Mutations in an antibody Fv modelled against a bacterial anti-sigma factor antagonist

The starting design was an antibody Fv positioned with both chains against a bacterial anti-sigma factor antagonist. All structures and binding outcomes here were computed, and none was measured experimentally. Residues are numbered sequentially along each chain.

Target: MELSEKKAGKVTVLTLDGRLDASSATDFKDTIKRLIGNNEKFLVIDMKDVTFVDSTGLGGLISCLRNINKANGEIKISSLRDDVRAIFELTRLHSLFEIFHDEQTAVAHFED

Starting design: VH: QVQLVQSGAEVKKPGSSVKVSCKASGYIFTGYYIHWVRQAPGQGLEWMGWIDPYDGKTQYNEKFKGRVTITADKSTSTAYMELSSLRSEDTAVYYCARGHNHLKYWGQGTTVTVSS VL: DIQMTQSPSSLSASVGDRVTITCKASQNILEALAWYQQKPGKAPKSLISSFNKLQSGVPSRFSGSGSGTDFTLTISSLQPEDFATYFCQQYYDLPYTFGQGTKVEIK

Predicted complex (target, then binder):
Amino acid sequence: MELSEKKAGKVTVLTLDGRLDASSATDFKDTIKRLIGNNEKFLVIDMKDVTFVDSTGLGGLISCLRNINKANGEIKISSLRDDVRAIFELTRLHSLFEIFHDEQTAVAHFED
Amino acid sequence: QVQLVQSGAEVKKPGSSVKVSCKASGYIFTGYYIHWVRQAPGQGLEWMGWIDPYDGKTQYNEKFKGRVTITADKSTSTAYMELSSLRSEDTAVYYCARGHNHLKYWGQGTTVTVSS
Amino acid sequence: DIQMTQSPSSLSASVGDRVTITCKASQNILEALAWYQQKPGKAPKSLISSFNKLQSGVPSRFSGSGSGTDFTLTISSLQPEDFATYFCQQYYDLPYTFGQGTKVEIK
């Protein structure tokens, strides 16, 4: 899985490309910890190019949510593919995240 | 300055229908769900359903057994809730609210009175 | 349906008091819990999401705690504007459900 970052004002957009699973979850969590350590705590996780998610990948997302909340930040998800969205719904993870259809809309709703 | 402005109070007879509007402003209308919640006099809050204005997908509370229809008009940034086959126990204040999950912004409420 | 049970149903308190309100879910709802404040004739106001995340503009005297099935709203020093009815809400699974409410009255 490839990770790329960009800034949009106070918001950091982290784009995931590939599989969010046991092979990539550690790199993803370490990236979030580094961003928090740099006081980058307003995040959009853009998942438009995420093709697969397993239970370890979902656990990684929950861990990131908890760490961001401890840092008084905010995390939003954008651009889930339909099959990945279905996995979120089966596991009730969609109830824990604000999920947007596109990155620009997610970025636009960081207030405060 | 997110605002949800609802249509005015309604008095209806049993067996008829009511359609309440909710005009949204101050945010990207297709970015959030619109929920409908009602509150009967002296009672708690009851979730009725939501709509995703992006694609028109809906979810409903089965308690209403297909009597509720929620729609959205992207061109006017307005959501609607229609409740059919009205009964006296449908007398309540009806709220729209914006959120994916928890309901951060609420309309002012629309009182619907069902009486013969 | 997930039942949300609040305790107490009502309480009387004085300005400056510490107030605690509990909310119990009939099953594990993870962290998907919100708290609302409602004054007579007004719409509910969002106070807390994700069981402990204070909404912007909400005074820091409000806090949330708990996990899984047992949740608490605390007002550390009650103010005159805090006399209202408080609701918890789960948003873990459909239909979303609310607690029956806790009315906080002036003593």
């Amino acid at each position: 899985m490839e990770l790329s970052e960009k800034k949009a004002g106070k918001v950091t957009v982290l784009t995931l490309d590939g599989r969010l699973d046991a092979s990539s979850a550690t790199d993803f969590k370490d990236t979030i910890k580094r961003l928090i350590g740099n006081n980058e705590k307003f995040l959009v996780i853009d998942m438009k190019d995420v093709t697969f998610v397993d239970s370890t990948g979902l656990g990684g997302l929950i861990s990131c949510l908890r760490n961001i909340n401890k840092a008084n930040g905010e995390i939003k998800i954008s651009s889930l593919r339909d099959d990945v969205r279905a996995i979120f719904e089966l596991t009730r993870l969609h109830s824990l995240f604000e999920i947007f259809h596109d990155e620009q809309t997610a970025v636009a709703h960081f207030e405060d | 300055q997110v605002q949800l402005v609802q249509s005015g109070a309604e008095v209806k007879k049993p067996g008829s229908s009511v359609k309440v509007s909710c005009k949204a402003s101050g945010y990207i209308f297709t970015g959030y769900y619109i929920h409908w919640v009602r509150q009967a006099p002296g009672q708690g809050l009851e979730w009725m359903g939501w709509i995703d204005p992006y694609d028109g997908k809906t979810q409903y509370n089965e308690k209403f057994k297909g009597r509720v229809t929620i729609t959205a008009d992207k061109s006017t940034s307005t959501a609607y809730m229609e409740l059919s086959s009205l009964r006296s126990e449908d007398t309540a204040v009806y709220y729209c609210a914006r959120g994916h999950n928890h309901l951060k912004y609420w309309g002012q409420g629309t009182t619907v009175t069902v009486s013969s | 349906d997930i039942q949300m049970t609040q305790s107490p149903s009502s309480l009387s308190a004085s300005v400056g008091d510490r107030v605690t309100i509990t909310c119990k879910a009939s099953q594990n709802i993870l962290e998907a819990l919100a708290w609302y404040q409602q004054k007579p004739g007004k719409a509910p106001k969002s106070l807390i999401s994700s069981f402990n995340k204070l909404q912007s503009g909400v005074p820091s005297r409000f806090s949330g705690s708990g996990s899984g099935t047992d949740f608490t709203l605390t007002i550390s020093s009650l103010q005159p504007e805090d006399f209202a009815t408080y609701f918890c809400q789960q948003y873990y699974d459909l239909p979303y459900t609310f607690g029956q409410g806790t009315k906080v009255e002036i003593k």

Heavy-chain CDR-H3 lay along target residues 94 to 100, where heavy-chain N101 hydrogen-bonded to the backbone. CDR-H1 covered target F100, T105 and H109 and reached R85, while CDR-H2 met target H101. The light chain contacted target R66, G73, R92 and S95. Each mutant was made from the best design so far and compared with it.

(1) Heavy-chain Y54->S with heavy-chain N101->K was predicted to weaken binding greatly. Y54 in CDR-H2 had rested against target H101, and N101 in CDR-H3 had hydrogen-bonded to the backbone of target H94, S95 and F97. Lysine cannot reproduce an amide's compact donor and acceptor pair, and serine lacks a ring. Either change may have mattered, but the mutant could not be placed reliably, so its contacts were unknown. The starting design was kept.

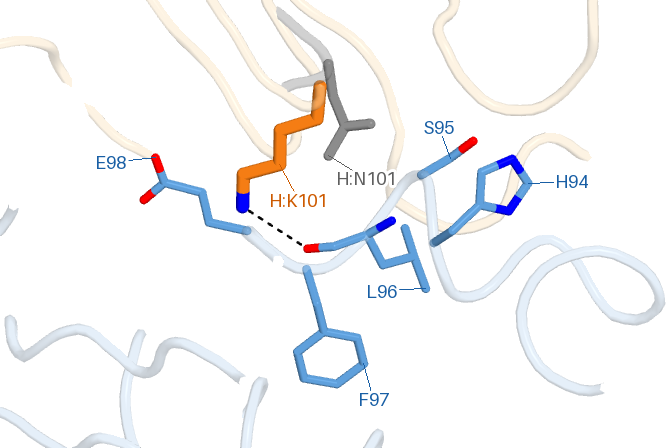
Heavy-chain N101->K beside target H94 to E98, with the old side chain gray, the new one orange and target residues blue. Throughout, dashed lines are the polar contacts of just the one model drawn; some don't hold up in repeat predictions, and the text doesn't count them.

(2) For heavy-chain Y33->M with heavy-chain Y54->T, the prediction was severely impaired binding. Y33 in CDR-H1 had hydrogen-bonded to target R85, and Y54 had contacted target H101. Neither replacement held a stable contact. New backbone hydrogen bonds from light-chain Y91 and Y92 to target S95 evidently did not compensate. The cost could not be divided between the mutations, and both were dropped.

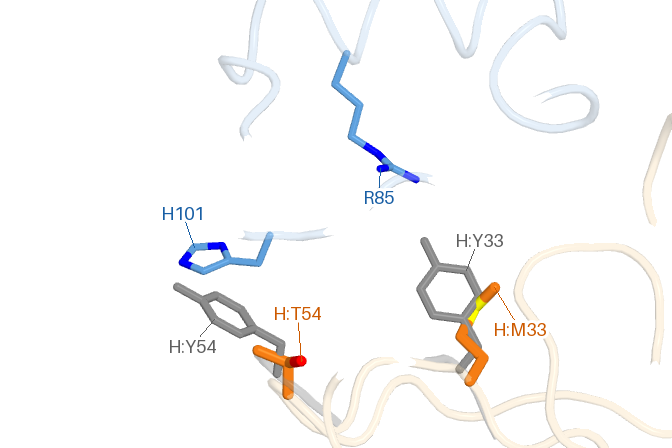
Heavy-chain Y33->M and Y54->T with target R85 and H101.

(3) With heavy-chain I28->S and light-chain K53->R, the starting design remained by far the better predicted binder. I28 in CDR-H1 had lain against target T105 and H109, whereas serine only grazed H109 and lost the backbone hydrogen bond to it. In CDR-L2, arginine kept the bond to the target G73 backbone and added contacts with N69 and E74. Lost hydrophobic bulk at heavy-chain 28 was the likelier cause, although neither mutation was tested alone.

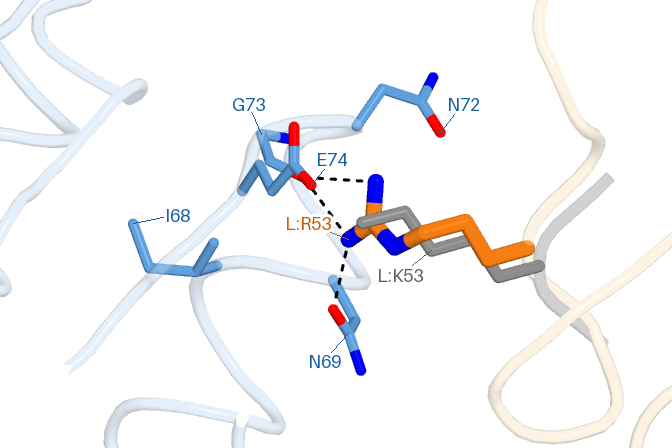
Light-chain K53->R near target N69, G73 and E74.

(4) In the heavy-chain D52->A mutant, predicted recognition of the target was much poorer. The CDR-H2 aspartate had hydrogen-bonded to target H101, which alanine's methyl group could not do. Because this mutation stood alone, it suggested that the histidine needed a polar partner here, although the aspartate may also have supported the loop's shape. D52 was retained.

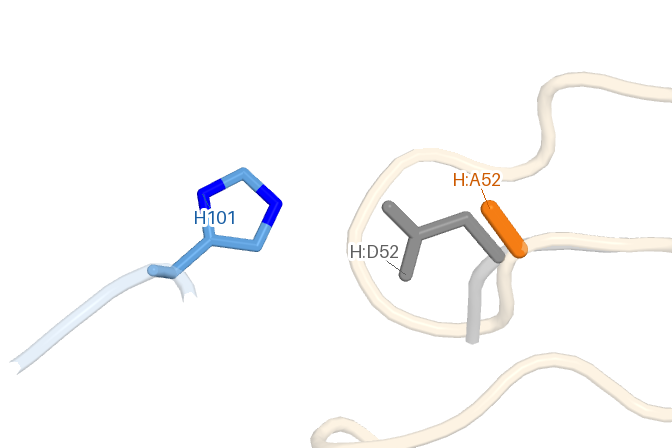
Heavy-chain D52->A beside target H101.

(5) When light-chain Y92->I was introduced, predicted binding improved. Like tyrosine, isoleucine at this CDR-L3 position lay against target R92, and the backbones of light-chain Y91 and I92 now hydrogen-bonded to target S95. A smaller aliphatic side chain may have let the loop settle closer. The same bonds had appeared in mutants 2 to 4, however, so they did not guarantee a gain. This became the best design so far.

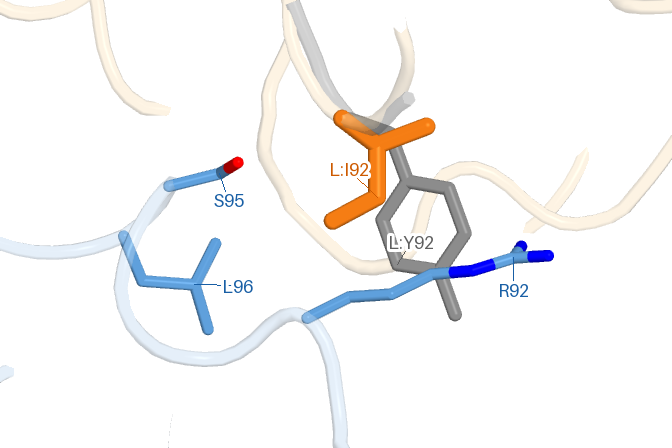
Light-chain Y92->I with target R92, S95 and L96.

(6) Heavy-chain Y32->F yielded a binder predicted to be about equivalent to the best design so far. In that design, the CDR-H1 tyrosine hydrogen-bonded to target E98 while its ring met target F100 and H109. Phenylalanine kept the ring contacts and lost the bond, implying that the hydroxyl contributed little. The mutation was not carried forward.

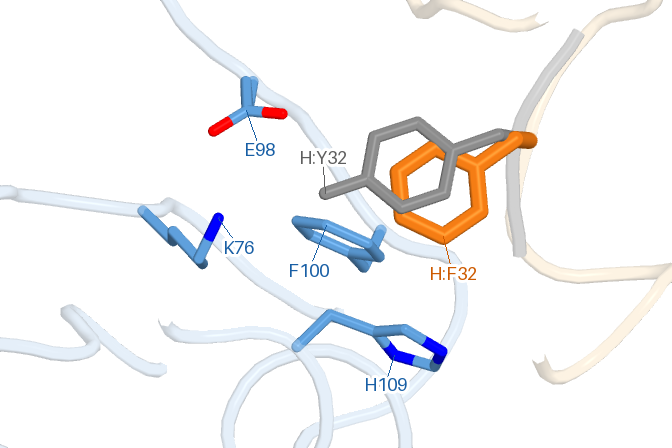
Heavy-chain Y32->F among target E98, F100 and H109.

(7) Heavy-chain Y105->F left predicted binding essentially as it was. The tyrosine, at the end of CDR-H3, had hydrogen-bonded to target E111, and phenylalanine made no lasting contact. A bond near the target's C-terminus may have offered little advantage over hydration of the same groups. Tyrosine stayed.

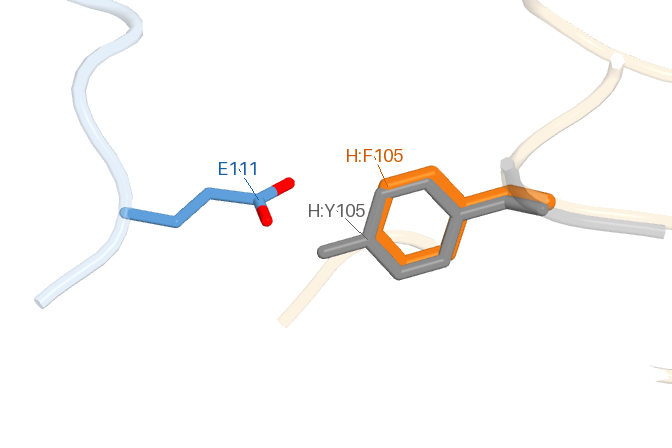
Heavy-chain Y105->F near target E111.

(8) For light-chain D93->R, the computed outcome was impaired binding. The CDR-L3 aspartate had formed a salt bridge with target R92. Arginine still touched that residue but brought a second positive charge close to it, and the resulting repulsion plausibly accounted for the decline. The mutation was rejected.

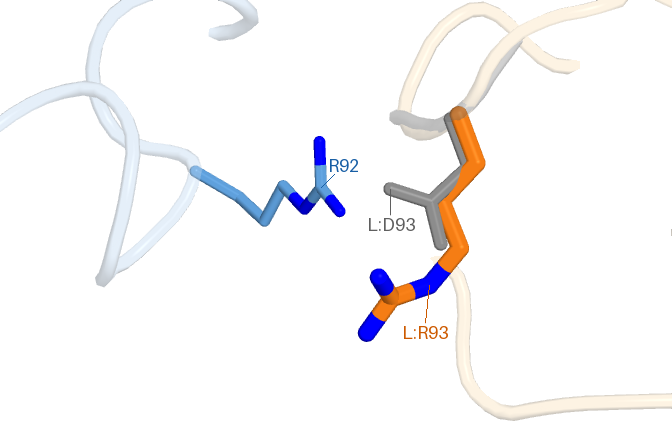
Light-chain D93->R beside target R92.

(9) With heavy-chain H100->F, the best design so far was outperformed in predicted binding. The CDR-H3 histidine had contacted target E98 and F100. Phenylalanine engaged both and also target I99, while heavy-chain Y32 gained close contact with target E98. A slightly larger, nonpolar ring probably suited this partly hydrophobic stretch better than imidazole did. The mutation was carried forward alongside light-chain I92.

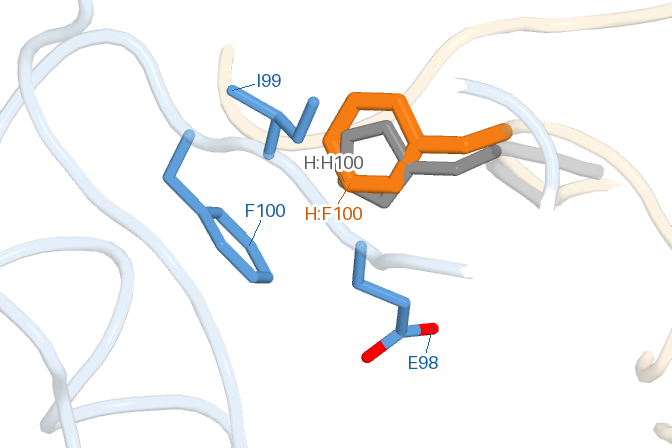
Heavy-chain H100->F against target E98, I99 and F100.

(10) In the light-chain I92->L mutant, predicted recognition was intact, with no clear gain. Leucine preserved both the contact with target R92 and the backbone hydrogen bond to target S95. The position appeared to accept a medium aliphatic side chain regardless of where it branched. Isoleucine was kept.

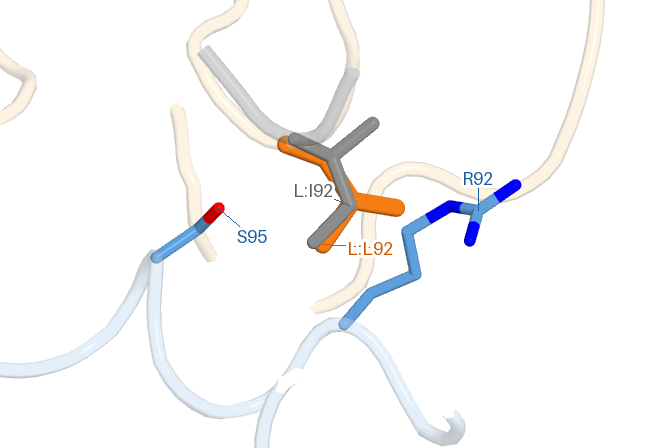
Light-chain I92->L with target R92 and S95.

(11) When heavy-chain D52->K and light-chain E31->D were introduced together, predicted binding declined sharply. The shorter acid in CDR-L1 preserved the salt bridge with target R66, but lysine lost the CDR-H2 hydrogen bond to target H101. Heavy-chain Y54 formed its own bond to that histidine, while heavy-chain Y32 lost target E98 and light-chain K53 lost a bond to target N69. Given mutant 4, removal of D52 was the more probable cause. Neither mutation was kept.

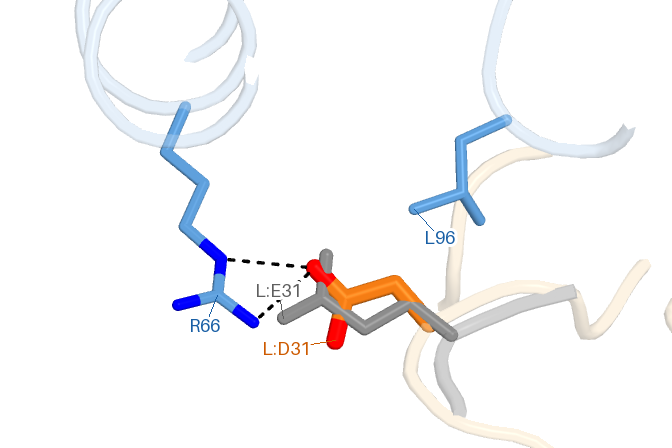
Light-chain E31->D near target R66 and L96.

(12) Light-chain S50->G with light-chain S56->D yielded a binder predicted to match the best design so far. These CDR-L2 serines had only brushed target N69 and D112, respectively. Glycine gave up the first contact, and aspartate placed a negative charge near target D112. The pair carried no evident cost, perhaps because neither serine had contributed much and the target's terminal residue could move aside. Both serines stayed.

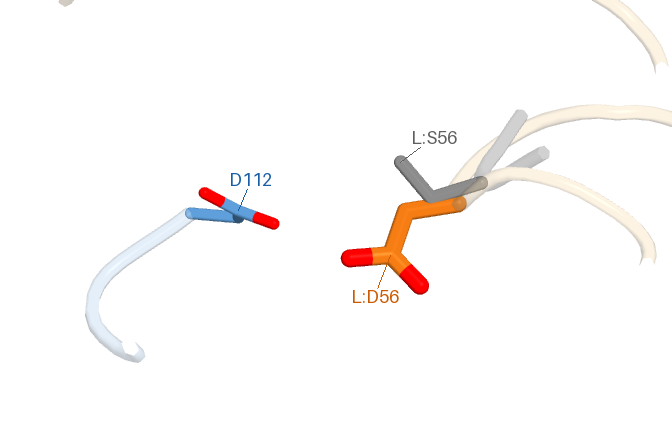
Light-chain S56->D near target D112.

(13) Heavy-chain Y105->N with light-chain S50->Y was predicted to strengthen binding. Heavy-chain Y105 by then only skimmed target D112, and asparagine made no stable contact. Light-chain Y50 reached much further than serine, lying against the helical target residues L65, R66 and L96 and hydrogen-bonding to R66. Heavy-chain K104 also gained a salt bridge with target E98, though close to the positive target K76. Covering the leucines with an aromatic ring was the most plausible source of the gain, but neither mutation was isolated. Both were carried forward.

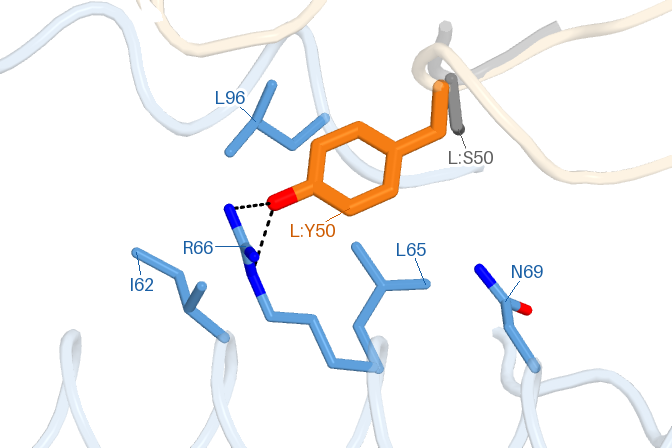
Light-chain S50->Y among target L65, R66, N69 and L96.

(14) For heavy-chain Y54->G, the prediction was impaired binding. Glycine abandoned the contact with target H101, and the salt bridge between heavy-chain R98 and target D112 also disappeared. This single mutation agreed with mutants 1 and 2, in which small residues had replaced the same tyrosine, and suggested that its ring was useful against the histidine. Y54 was retained.

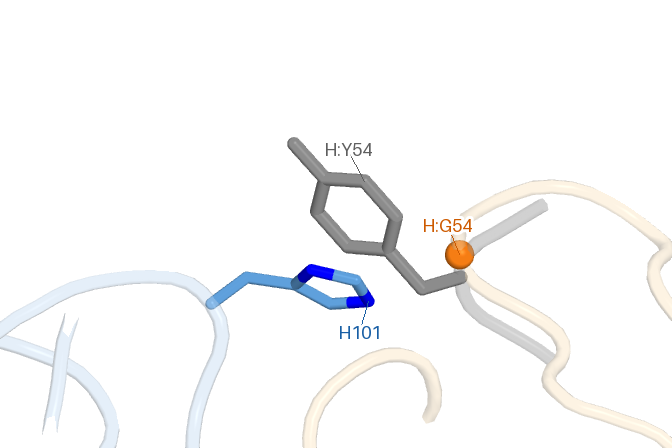
Heavy-chain Y54->G beside target H101.

(15) With light-chain D93->L, the best design so far was roughly matched in predicted binding. Leucine exchanged the salt bridge with target R92 for nonpolar contact, and light-chain I92 lost its backbone bond to target S95. Neither interaction therefore seemed essential, which pointed to the added positive charge as the main problem in mutant 8. Aspartate was kept.

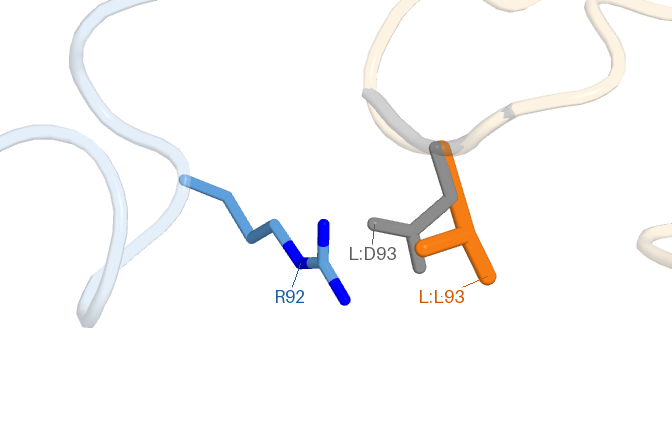
Light-chain D93->L beside target R92.

(16) In the heavy-chain R98->K mutant, predicted recognition was about the same. Arginine at the base of CDR-H3 had formed a salt bridge with target D112, which lysine did not maintain. That bridge apparently added little, making its loss an unlikely explanation for mutant 14. The mutation was not adopted.

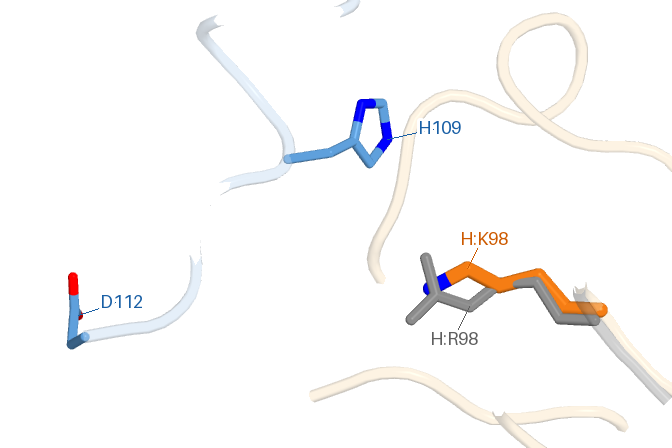
Heavy-chain R98->K near target H109 and D112.

(17) When light-chain D93->E was introduced, predicted binding held steady. The longer acid still formed a salt bridge with target R92. Aspartate, glutamate and leucine had thus performed similarly here, consistent with a position tolerant of different shapes but not of positive charge. Aspartate again stayed.

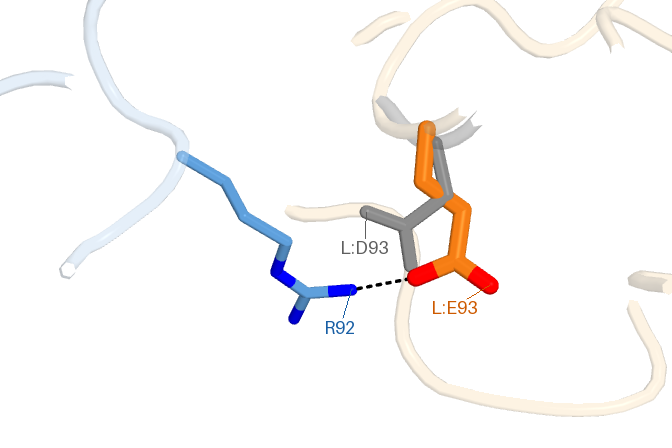
Light-chain D93->E beside target R92.

(18) Heavy-chain Y27->F yielded a binder of about equal predicted strength. The CDR-H1 tyrosine had made only glancing contact with target H109 and D112, and phenylalanine kept just the former. The bridge from heavy-chain R98 to target D112 vanished without evident penalty, again suggesting that this edge contributed little. The mutation was not kept.

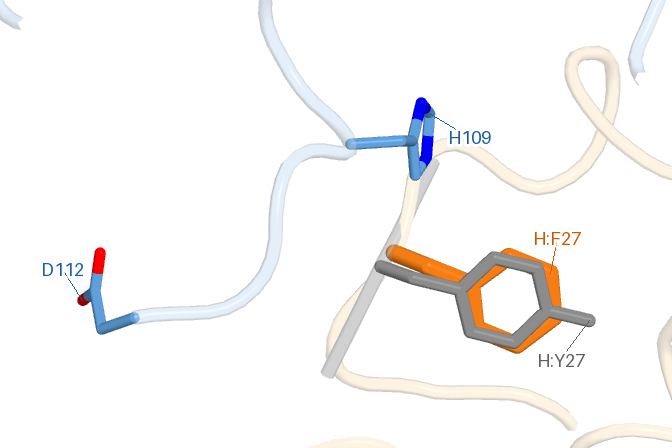
Heavy-chain Y27->F near target H109 and D112.

The best design overall was mutant 13, which carried heavy-chain H100->F and Y105->N with light-chain S50->Y and Y92->I. It was predicted to bind far better than the starting design, and its interface was modelled with confidence.

Final design: VH: QVQLVQSGAEVKKPGSSVKVSCKASGYIFTGYYIHWVRQAPGQGLEWMGWIDPYDGKTQYNEKFKGRVTITADKSTSTAYMELSSLRSEDTAVYYCARGFNHLKNWGQGTTVTVSS VL: DIQMTQSPSSLSASVGDRVTITCKASQNILEALAWYQQKPGKAPKSLISYFNKLQSGVPSRFSGSGSGTDFTLTISSLQPEDFATYFCQQYIDLPYTFGQGTKVEIK

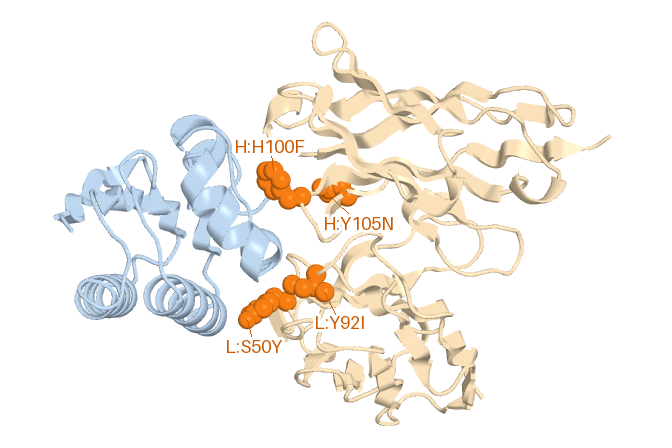
The whole final complex, with the target pale blue, the binder pale orange and side chains that differ from the start shown as orange spheres.

The predictions favored a binder that combined nonpolar coverage with a few well-placed polar groups. On the heavy chain, they favored D52 and the Y54 ring at target H101, and phenylalanine at position 100 against target E98 to F100. Either tyrosine or phenylalanine served at heavy-chain 32. Heavy-chain I28 against target T105 and H109, and N101 against the backbone around target S95, also appeared worth preserving, although each was changed only in a double mutant. On the light chain, the predictions favored isoleucine or leucine at 92 and, on the evidence of a paired mutation, tyrosine at 50 over target L65, R66 and L96.

Contacts with target E111 and D112 made little predicted difference. The changes to avoid were removing the acid at heavy-chain 52, shrinking heavy-chain 54, and placing a positive charge at light-chain 93 opposite target R92.